# Editing a nanobody against a DUF4142 protein

The target is a DUF4142 domain-containing protein from Comamonadaceae.

Target sequence: MQKTFIALALFTATGLAFAAVDKADQKFMEKAAGGNMAEVEVGKMVEGKAQDASVKAFGSTLVKDHSAANDELKALASSKGVTLPSSLPRDEQKKVDKLNKSKHFEKDFVKDSVKDHKKDIKEFEKASKDAKDPDVKAWATKTLPTLQAHLQTAEGLEKDVKGK

Starting nanobody, numbered sequentially rather than by an antibody scheme: QVQLVQSGGGLVQAGGSLRLSCAASVRISSLILMGWYRQAPGKQRELVADITNGGTINYADSGKGRFTISRDNAKNTVYLQMNRLKPEDTAVYYCHAAYLQGSIRSAWGQGTQVTVSS

A model of the two together, with the target as the first chain:
């Protein structure tokens, strides 16, 4: 008994496109969304807790820039059929909670920001060169200078603590 | 909308050279990047080379050392110089530009055939 499902053949041709982007590109987008959400949460925390005016201003910059970047990323993901995290991933939440409890909040924030932005810059540099989807590649390329500016600011703040 | 108009291409013997050109309808300094993709029959479109607004260049391995991307901001044009062409370089070549207009957007040129005979 053989029943022909010609409609199923049409679905297999269309249905094999389960993701609009390569797996590595999708993973990059997912990690970037989690990172943006974490930076926004940290930036809001800094706005509320920092006493140094330059540190507070940097926190506001992180809120603004990472919110804008994540809005762009959400639009890109929607157009590609990629599902992004809707809430802060558990590992990012742990980092945020640890910082919130720090006895050296401003120092630890600036140190964390240098470390995290260096890591993010490496990942965005890789995506700006290696992403298969042209729009993912362009987004990484467009976002990279913002991350570099954040790193420069964070490094400057770190130096100020040490007398520069 | 950004429009891209390609020129160049054609038939060449293996070992030969071609130069592709792509003119943009806007100042290329306003774009995130421009570059070239190619698509051979039965294959997916793949990157060949691109150049960012800041001048950073990326080459795919398939053409590295043989292909050179360049731009002329005054003419709003990006070029791909292809040397030592091989039959496996046979494809339709597409100019690409990316820009921000609310979200990331792409513009594509009309495509030009490059055929490399053995």
């Amino acid at each position: 008994m053989q029943k022909t499902f010609i409609a199923l053949a049409l679905f297999t041709a269309t249905g094999l496109a389960f993701a609009a982007v390569d797996k590595a590109d999708q993973k990059f987008m997912e990690k970037a969304a989690g990172g943006n959400m974490a930076e926004v949460e940290v930036g809001k925390m800094v706005e509320g807790k920092a006493q140094d005016a330059s540190v507070k201003a940097f926190g506001s910059t992180l809120v603004k820039d990472h919110s804008a970047a994540n809005d762009e990323l959400k639009a890109l993901a929607s157009s590609k059929g990629v599902t992004l995290p809707s809430s802060l991933p558990r590992d990012e939440q742990k980092k945020v909670d640890k910082l919130n409890k720090s006895k050296h909040f401003e120092k630890d924030f600036v140190k964390d920001s240098v470390k995290d932005h260096k890591k993010d810059i490496k990942e965005f540099e890789k995506a700006s060169k290696d992403a298969k989807d042209p729009d993912v590649k362009a987004w990484a390329t467009k976002t990279l200078p913002t991350l570099q500016a954040h790193l420069q600011t964070a490094e400057g703040l770190e130096k100020d603590v040490k007398g520069k | 909308q950004v429009q891209l108009v390609q020129s160049g291409g054609g038939l060449v013997q293996a070992g030969g050279s071609l130069r592709l050109s792509c003119a943009a309808s806007v100042r290329i300094s306003s774009l995130i990047l421009m570059g070239w993709y190619r698509q051979a029959p039965g294959k997916q479109r793949e990157l060949v080379a691109d150049i960012t607004n800041g001048g950073t260049i990326n080459y795919a391995d398939s053409g590295k050392g043989r292909f050179t991307i360049s731009r002329d901001n005054a003419k709003n044009t990006v070029y791909l110089q292809m040397n030592r062409l091989k039959p496996e370089d046979t494809a339709v070549y597409y100019c690409h530009a990316a820009y921000l207009q609310g979200s990331i957007r792409s513009a594509w040129g009309q495509g030009t055939q490059v055929t490399v005979s053995s």

Every structure and binding outcome here comes from computation, not measurement.

1. The first variant changes I to D at position 32, in the binder's CDR1, where isoleucine rests against target residues A138, T141 and K142. The change decreases predicted affinity, so the starting design remains the current lead. The model finds no reliable placement for the variant. Even with K142 nearby, a charged aspartate is probably a poor substitute for nonpolar packing against this helix.

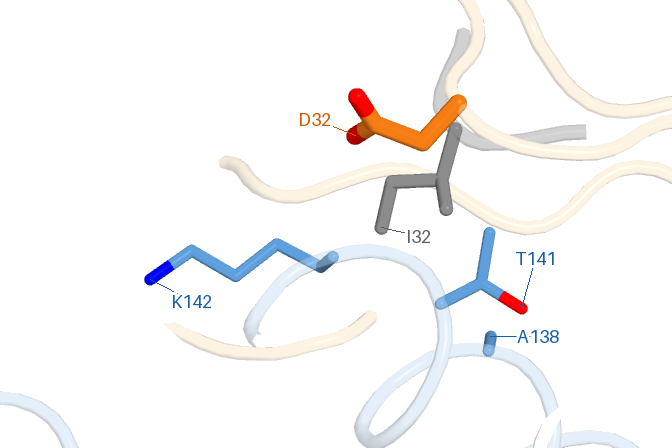
I to D at position 32, overlaid on the earlier pose, with the old side chain gray, the new one orange and target residues A138, T141 and K142 blue. These views use one predicted model apiece and draw its polar contacts as dashes; a bond that most other predictions lack is treated as absent in the text.

2. In CDR3, L to D at position 100 replaces a leucine that grazes the target's E72 and K142. With this edit applied, binding is predicted to be reduced, and the leucine stays. No dependable pose emerges, but repulsion between aspartate and E72 is a plausible cause.

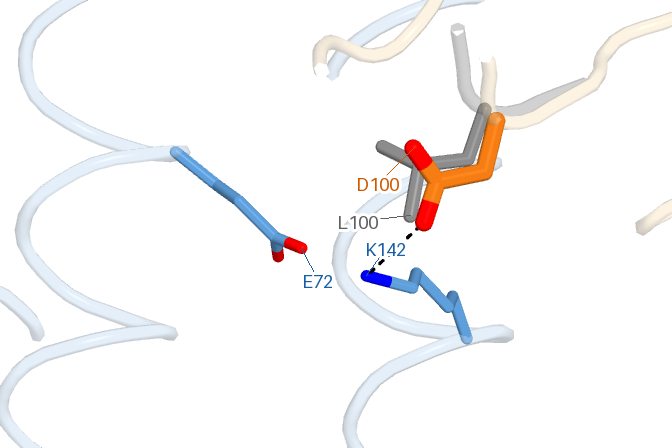
L to D at position 100, with target residues E72 and K142.

3. T to N at position 52 alters a CDR2 residue that lies against the target's T141. This edit is expected to raise affinity, and the variant becomes the current lead. Asparagine keeps the T141 contact. Elsewhere, binder L33 moves from target T141 to K137, and binder I104 picks up target A138. The benefit may come from this resettling along the helix, since position 52 gains no new partner.

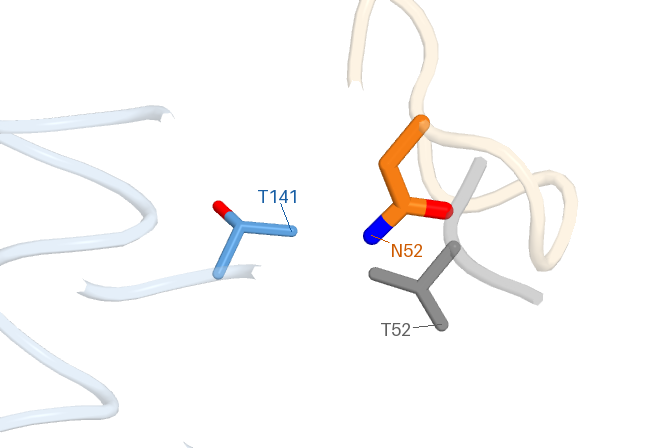
T to N at position 52, beside target residue T141.

4. G to R at position 102 puts a long, positive side chain where a CDR3 glycine only brushes the target's E72. Carrying this edit, the binder is about unchanged in predicted binding, and the current lead keeps its glycine. Arginine also just skims E72 and forms no salt bridge, which may be why the opposite charges bring no benefit.

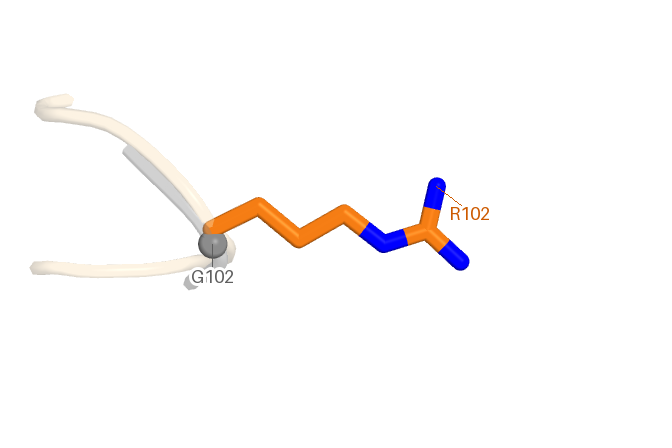
G to R at position 102, with no target residue close enough to draw.

5. Three edits come together: L to V at position 33, G to S at position 102 and R to G at position 105. The leucine contacts target K137, the glycine lightly touches target E72, and the arginine has no steady partner. The variant is predicted to bind worse and is set aside. Its pose is uncertain. Valine may be too short to maintain the packing, or glycine at 105 may loosen CDR3, but the effects cannot be separated.

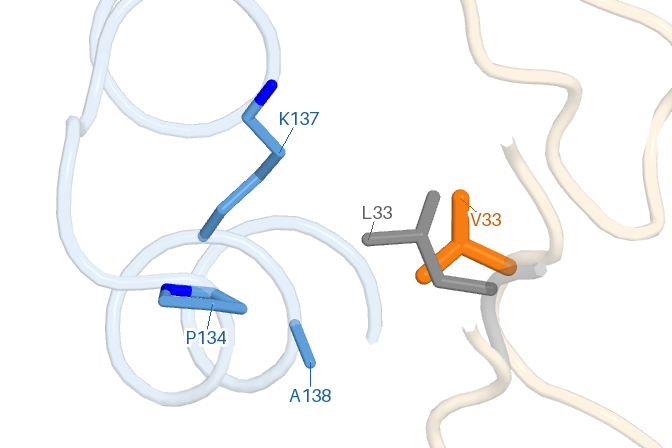
L to V at position 33, with target residues P134, K137 and A138.

6. N to L at position 52 swaps the asparagine against target T141 for a nonpolar residue of similar size. If the binder takes on this edit, its modelled engagement is severely impaired, so asparagine stays. The variant has no convincing pose. Threonine and asparagine both fare better here, suggesting that the site suits a compact polar group.

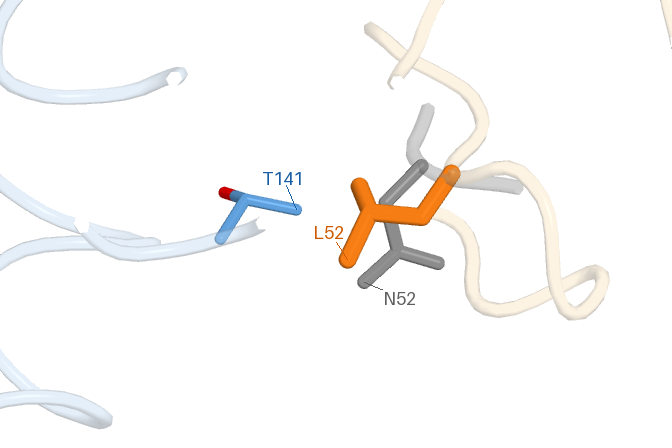
N to L at position 52, beside target residue T141.

7. S to R at position 106 replaces a CDR3 serine that hydrogen bonds to the target's D135. The change sharply decreases predicted affinity and is dropped. The model cannot place this binder with confidence. Although arginine complements aspartate in charge, it is probably too long for a spot where a small hydroxyl already reaches.

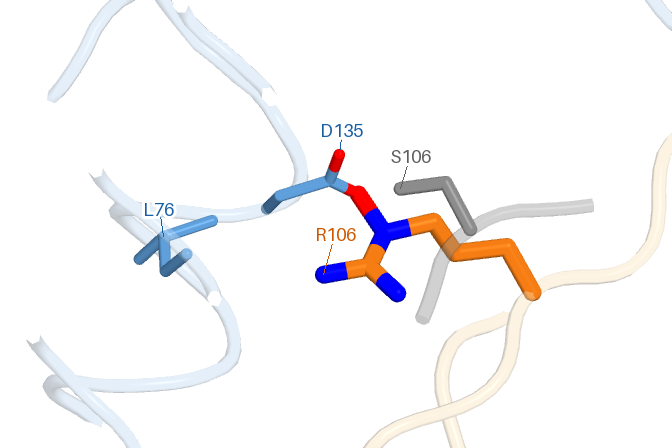
S to R at position 106, with target residues L76 and D135.

8. This variant pairs I to W at position 32 with N to D at position 58. The isoleucine sits against target A138, T141 and K142, while the asparagine makes slight contact with target K129. With both applied, computed binding is greatly reduced, and neither is kept. There is no trustworthy pose to inspect. Tryptophan may crowd the helix, though the new charge at 58 could also contribute.

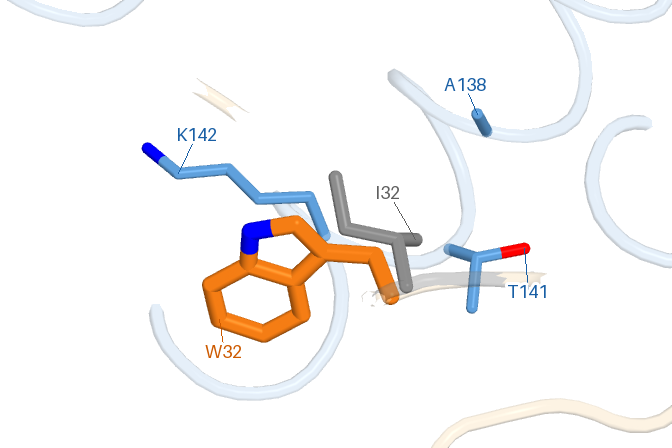
I to W at position 32, with target residues A138, T141 and K142.

9. L to I at position 33 moves the branch point of a side chain that leans on the target's K137. The edit is expected to leave affinity about intact, and the current lead stands. The pose shifts, but isoleucine still meets K137, so either isomer seems able to supply this packing.

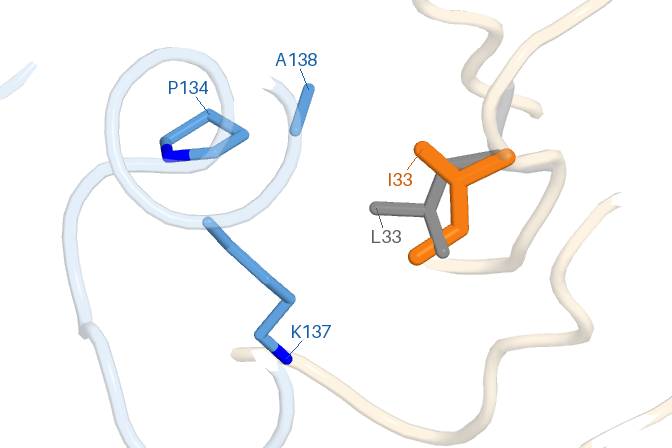
L to I at position 33, with target residues P134, K137 and A138.

10. R to Y at position 105 accompanies S to K at position 106. The arginine has no consistent target contact, and the serine holds the hydrogen bond to target D135. Carrying both, the binder is heavily impaired in predicted binding, and the pair is discarded. No reliable pose results. The tyrosine's part is unknown, but the resemblance to variant 7 suggests that position 106 tolerates long, positive side chains poorly.

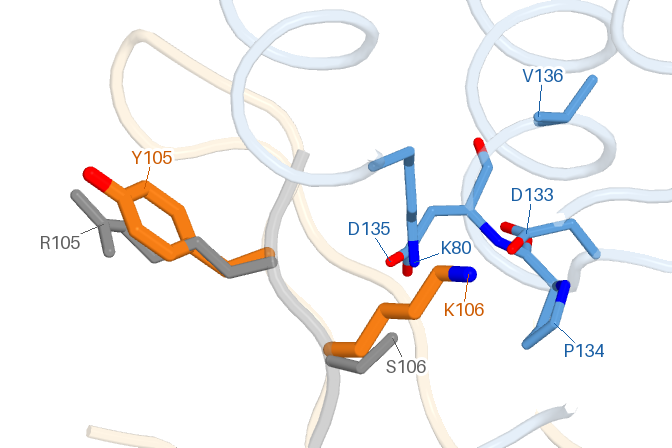
S to K at position 106 and R to Y at position 105, overlaid on the earlier pose, with target residues K80 and D133 through V136.

11. L to F at position 100 enlarges a residue that, in the current lead, presses against the target's K142. The variant is predicted to bind better and becomes the current lead. Phenylalanine contacts both K142 and E72 on the target. Its broad, uncharged ring probably covers the carbon portions of both side chains without the charge penalty that aspartate may have paid.

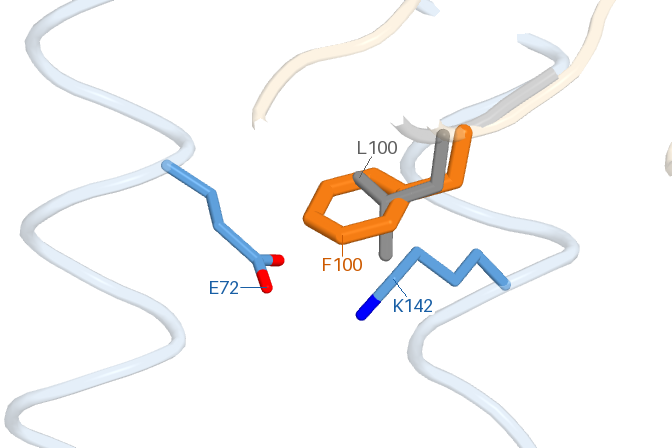
L to F at position 100, with target residues E72 and K142.

12. This variant combines L to I at position 33, G to L at position 54 and S to L at position 103. Of the old residues, only L33 has a steady target partner, K137. If the binder takes on all three, its predicted engagement is greatly enhanced, making this the current lead. Binder L54 now nestles against target T141 and L144, I33 touches target A138 as well as K137, and L103 makes no lasting contact. Binder T56 also gains target K129, while binder Y37 loses a contact with target F18. The new hydrophobic packing at 54 is a tempting explanation, since the edit at 33 was neutral alone, but no variant isolates it.

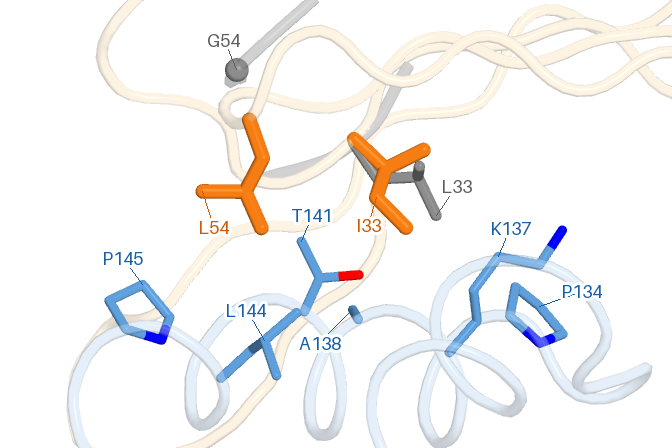
L to I at position 33 and G to L at position 54, with target residues including K137, A138, T141 and L144.

13. D to R at position 50 reverses the charge of a CDR2 residue that forms a salt bridge with the target's K137. The change steeply decreases computed affinity, so aspartate is retained. The variant cannot be placed reliably. Arginine presumably turns an attraction into a repulsion while adding bulk.

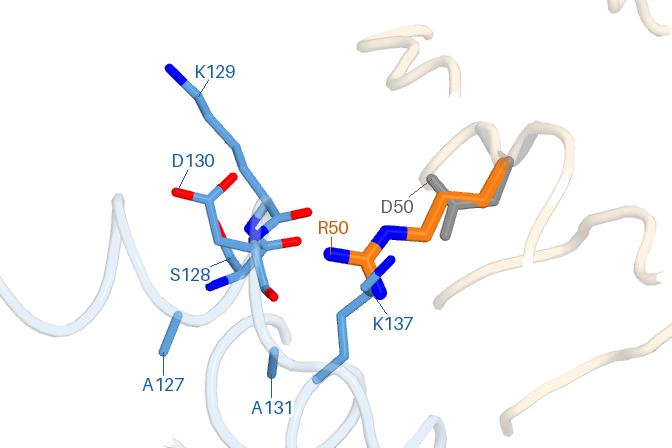
D to R at position 50, overlaid on the earlier pose, with target residues A127 through A131 and K137.

14. Three CDR2 edits follow: N to S at position 52, L to G at position 54 and N to D at position 58. Beforehand, N52 touches target T141, L54 covers target T141 and L144, and N58 hydrogen bonds to the backbone of target K129. With these applied, modelled binding is much reduced, and the current lead holds. S52 scarcely reaches T141, G54 has no steady contact, and binder T56 loses K129. Binder D58 gains a salt bridge to target K137 and binder I33 gains T141, but these apparently cannot offset the lost contacts.

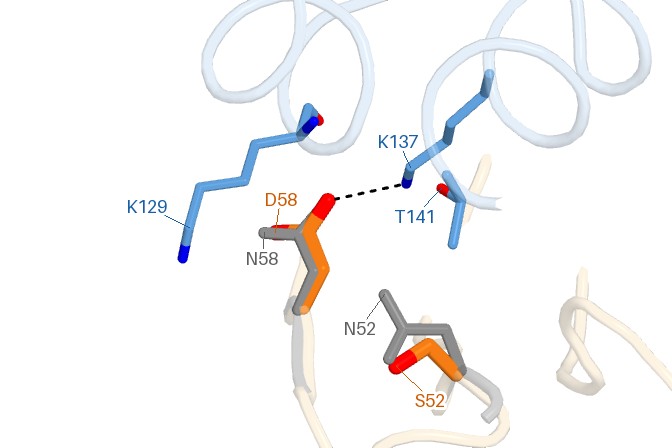
N to D at position 58 and N to S at position 52, with the old binder overlaid on the new pose near target residues K129, K137 and T141.

15. I to L at position 28 and M to N at position 34 alter two CDR1 residues with no steady hold on the target. Together they are expected to raise affinity, and both are carried forward. Neither new residue has a steady target partner either, so the contacts do not explain the gain.

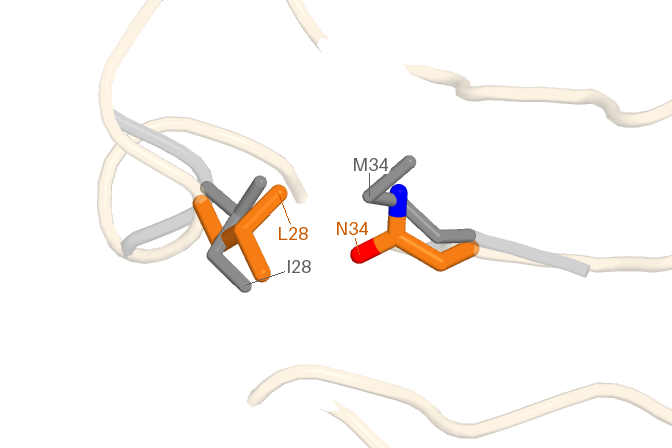
I to L at position 28 and M to N at position 34, with the old binder overlaid on the new pose and no target residue close enough to draw.

Variant 15 is the best design overall, with a confidently modelled interface and far better predicted binding than the start. Its new residues are L28, I33, N34, N52, L54, F100 and L103.

Final sequence: QVQLVQSGGGLVQAGGSLRLSCAASVRLSSLIINGWYRQAPGKQRELVADINNLGTINYADSGKGRFTISRDNAKNTVYLQMNRLKPEDTAVYYCHAAYFQGLIRSAWGQGTQVTVSS

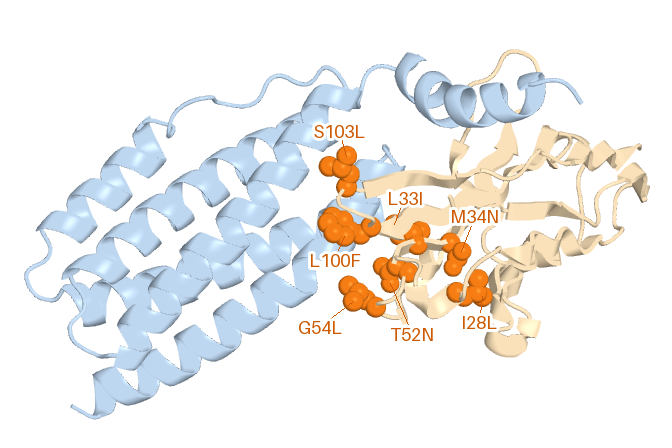
The whole final complex, with the target pale blue, the binder pale orange and side chains that differ from the start as orange spheres.

The predictions favor a binder that lays nonpolar side chains along the target's helical stretch from P134 to L144. Medium-sized aliphatic residues suit binder positions 32, 33, 54 and 104, and an aromatic ring at 100 spans target E72 and K142. In the final model, binder T56, H96 and W108 add packing against target K129, P134 and L16, respectively.

Around that packing, the predictions favor short polar residues: aspartate at 50 for target K137, asparagine at 52 against target T141, and serine at 106 for target D135. Asparagine at 58 bonds to the target's K129 backbone, though it is never edited alone. The models argue against aspartate at 32 or 100, leucine at 52, and long, positive side chains at 50 or 106. Tryptophan at 32 and trimmed side chains in CDR2 also look unfavorable, with the caveat that this evidence comes from combined edits.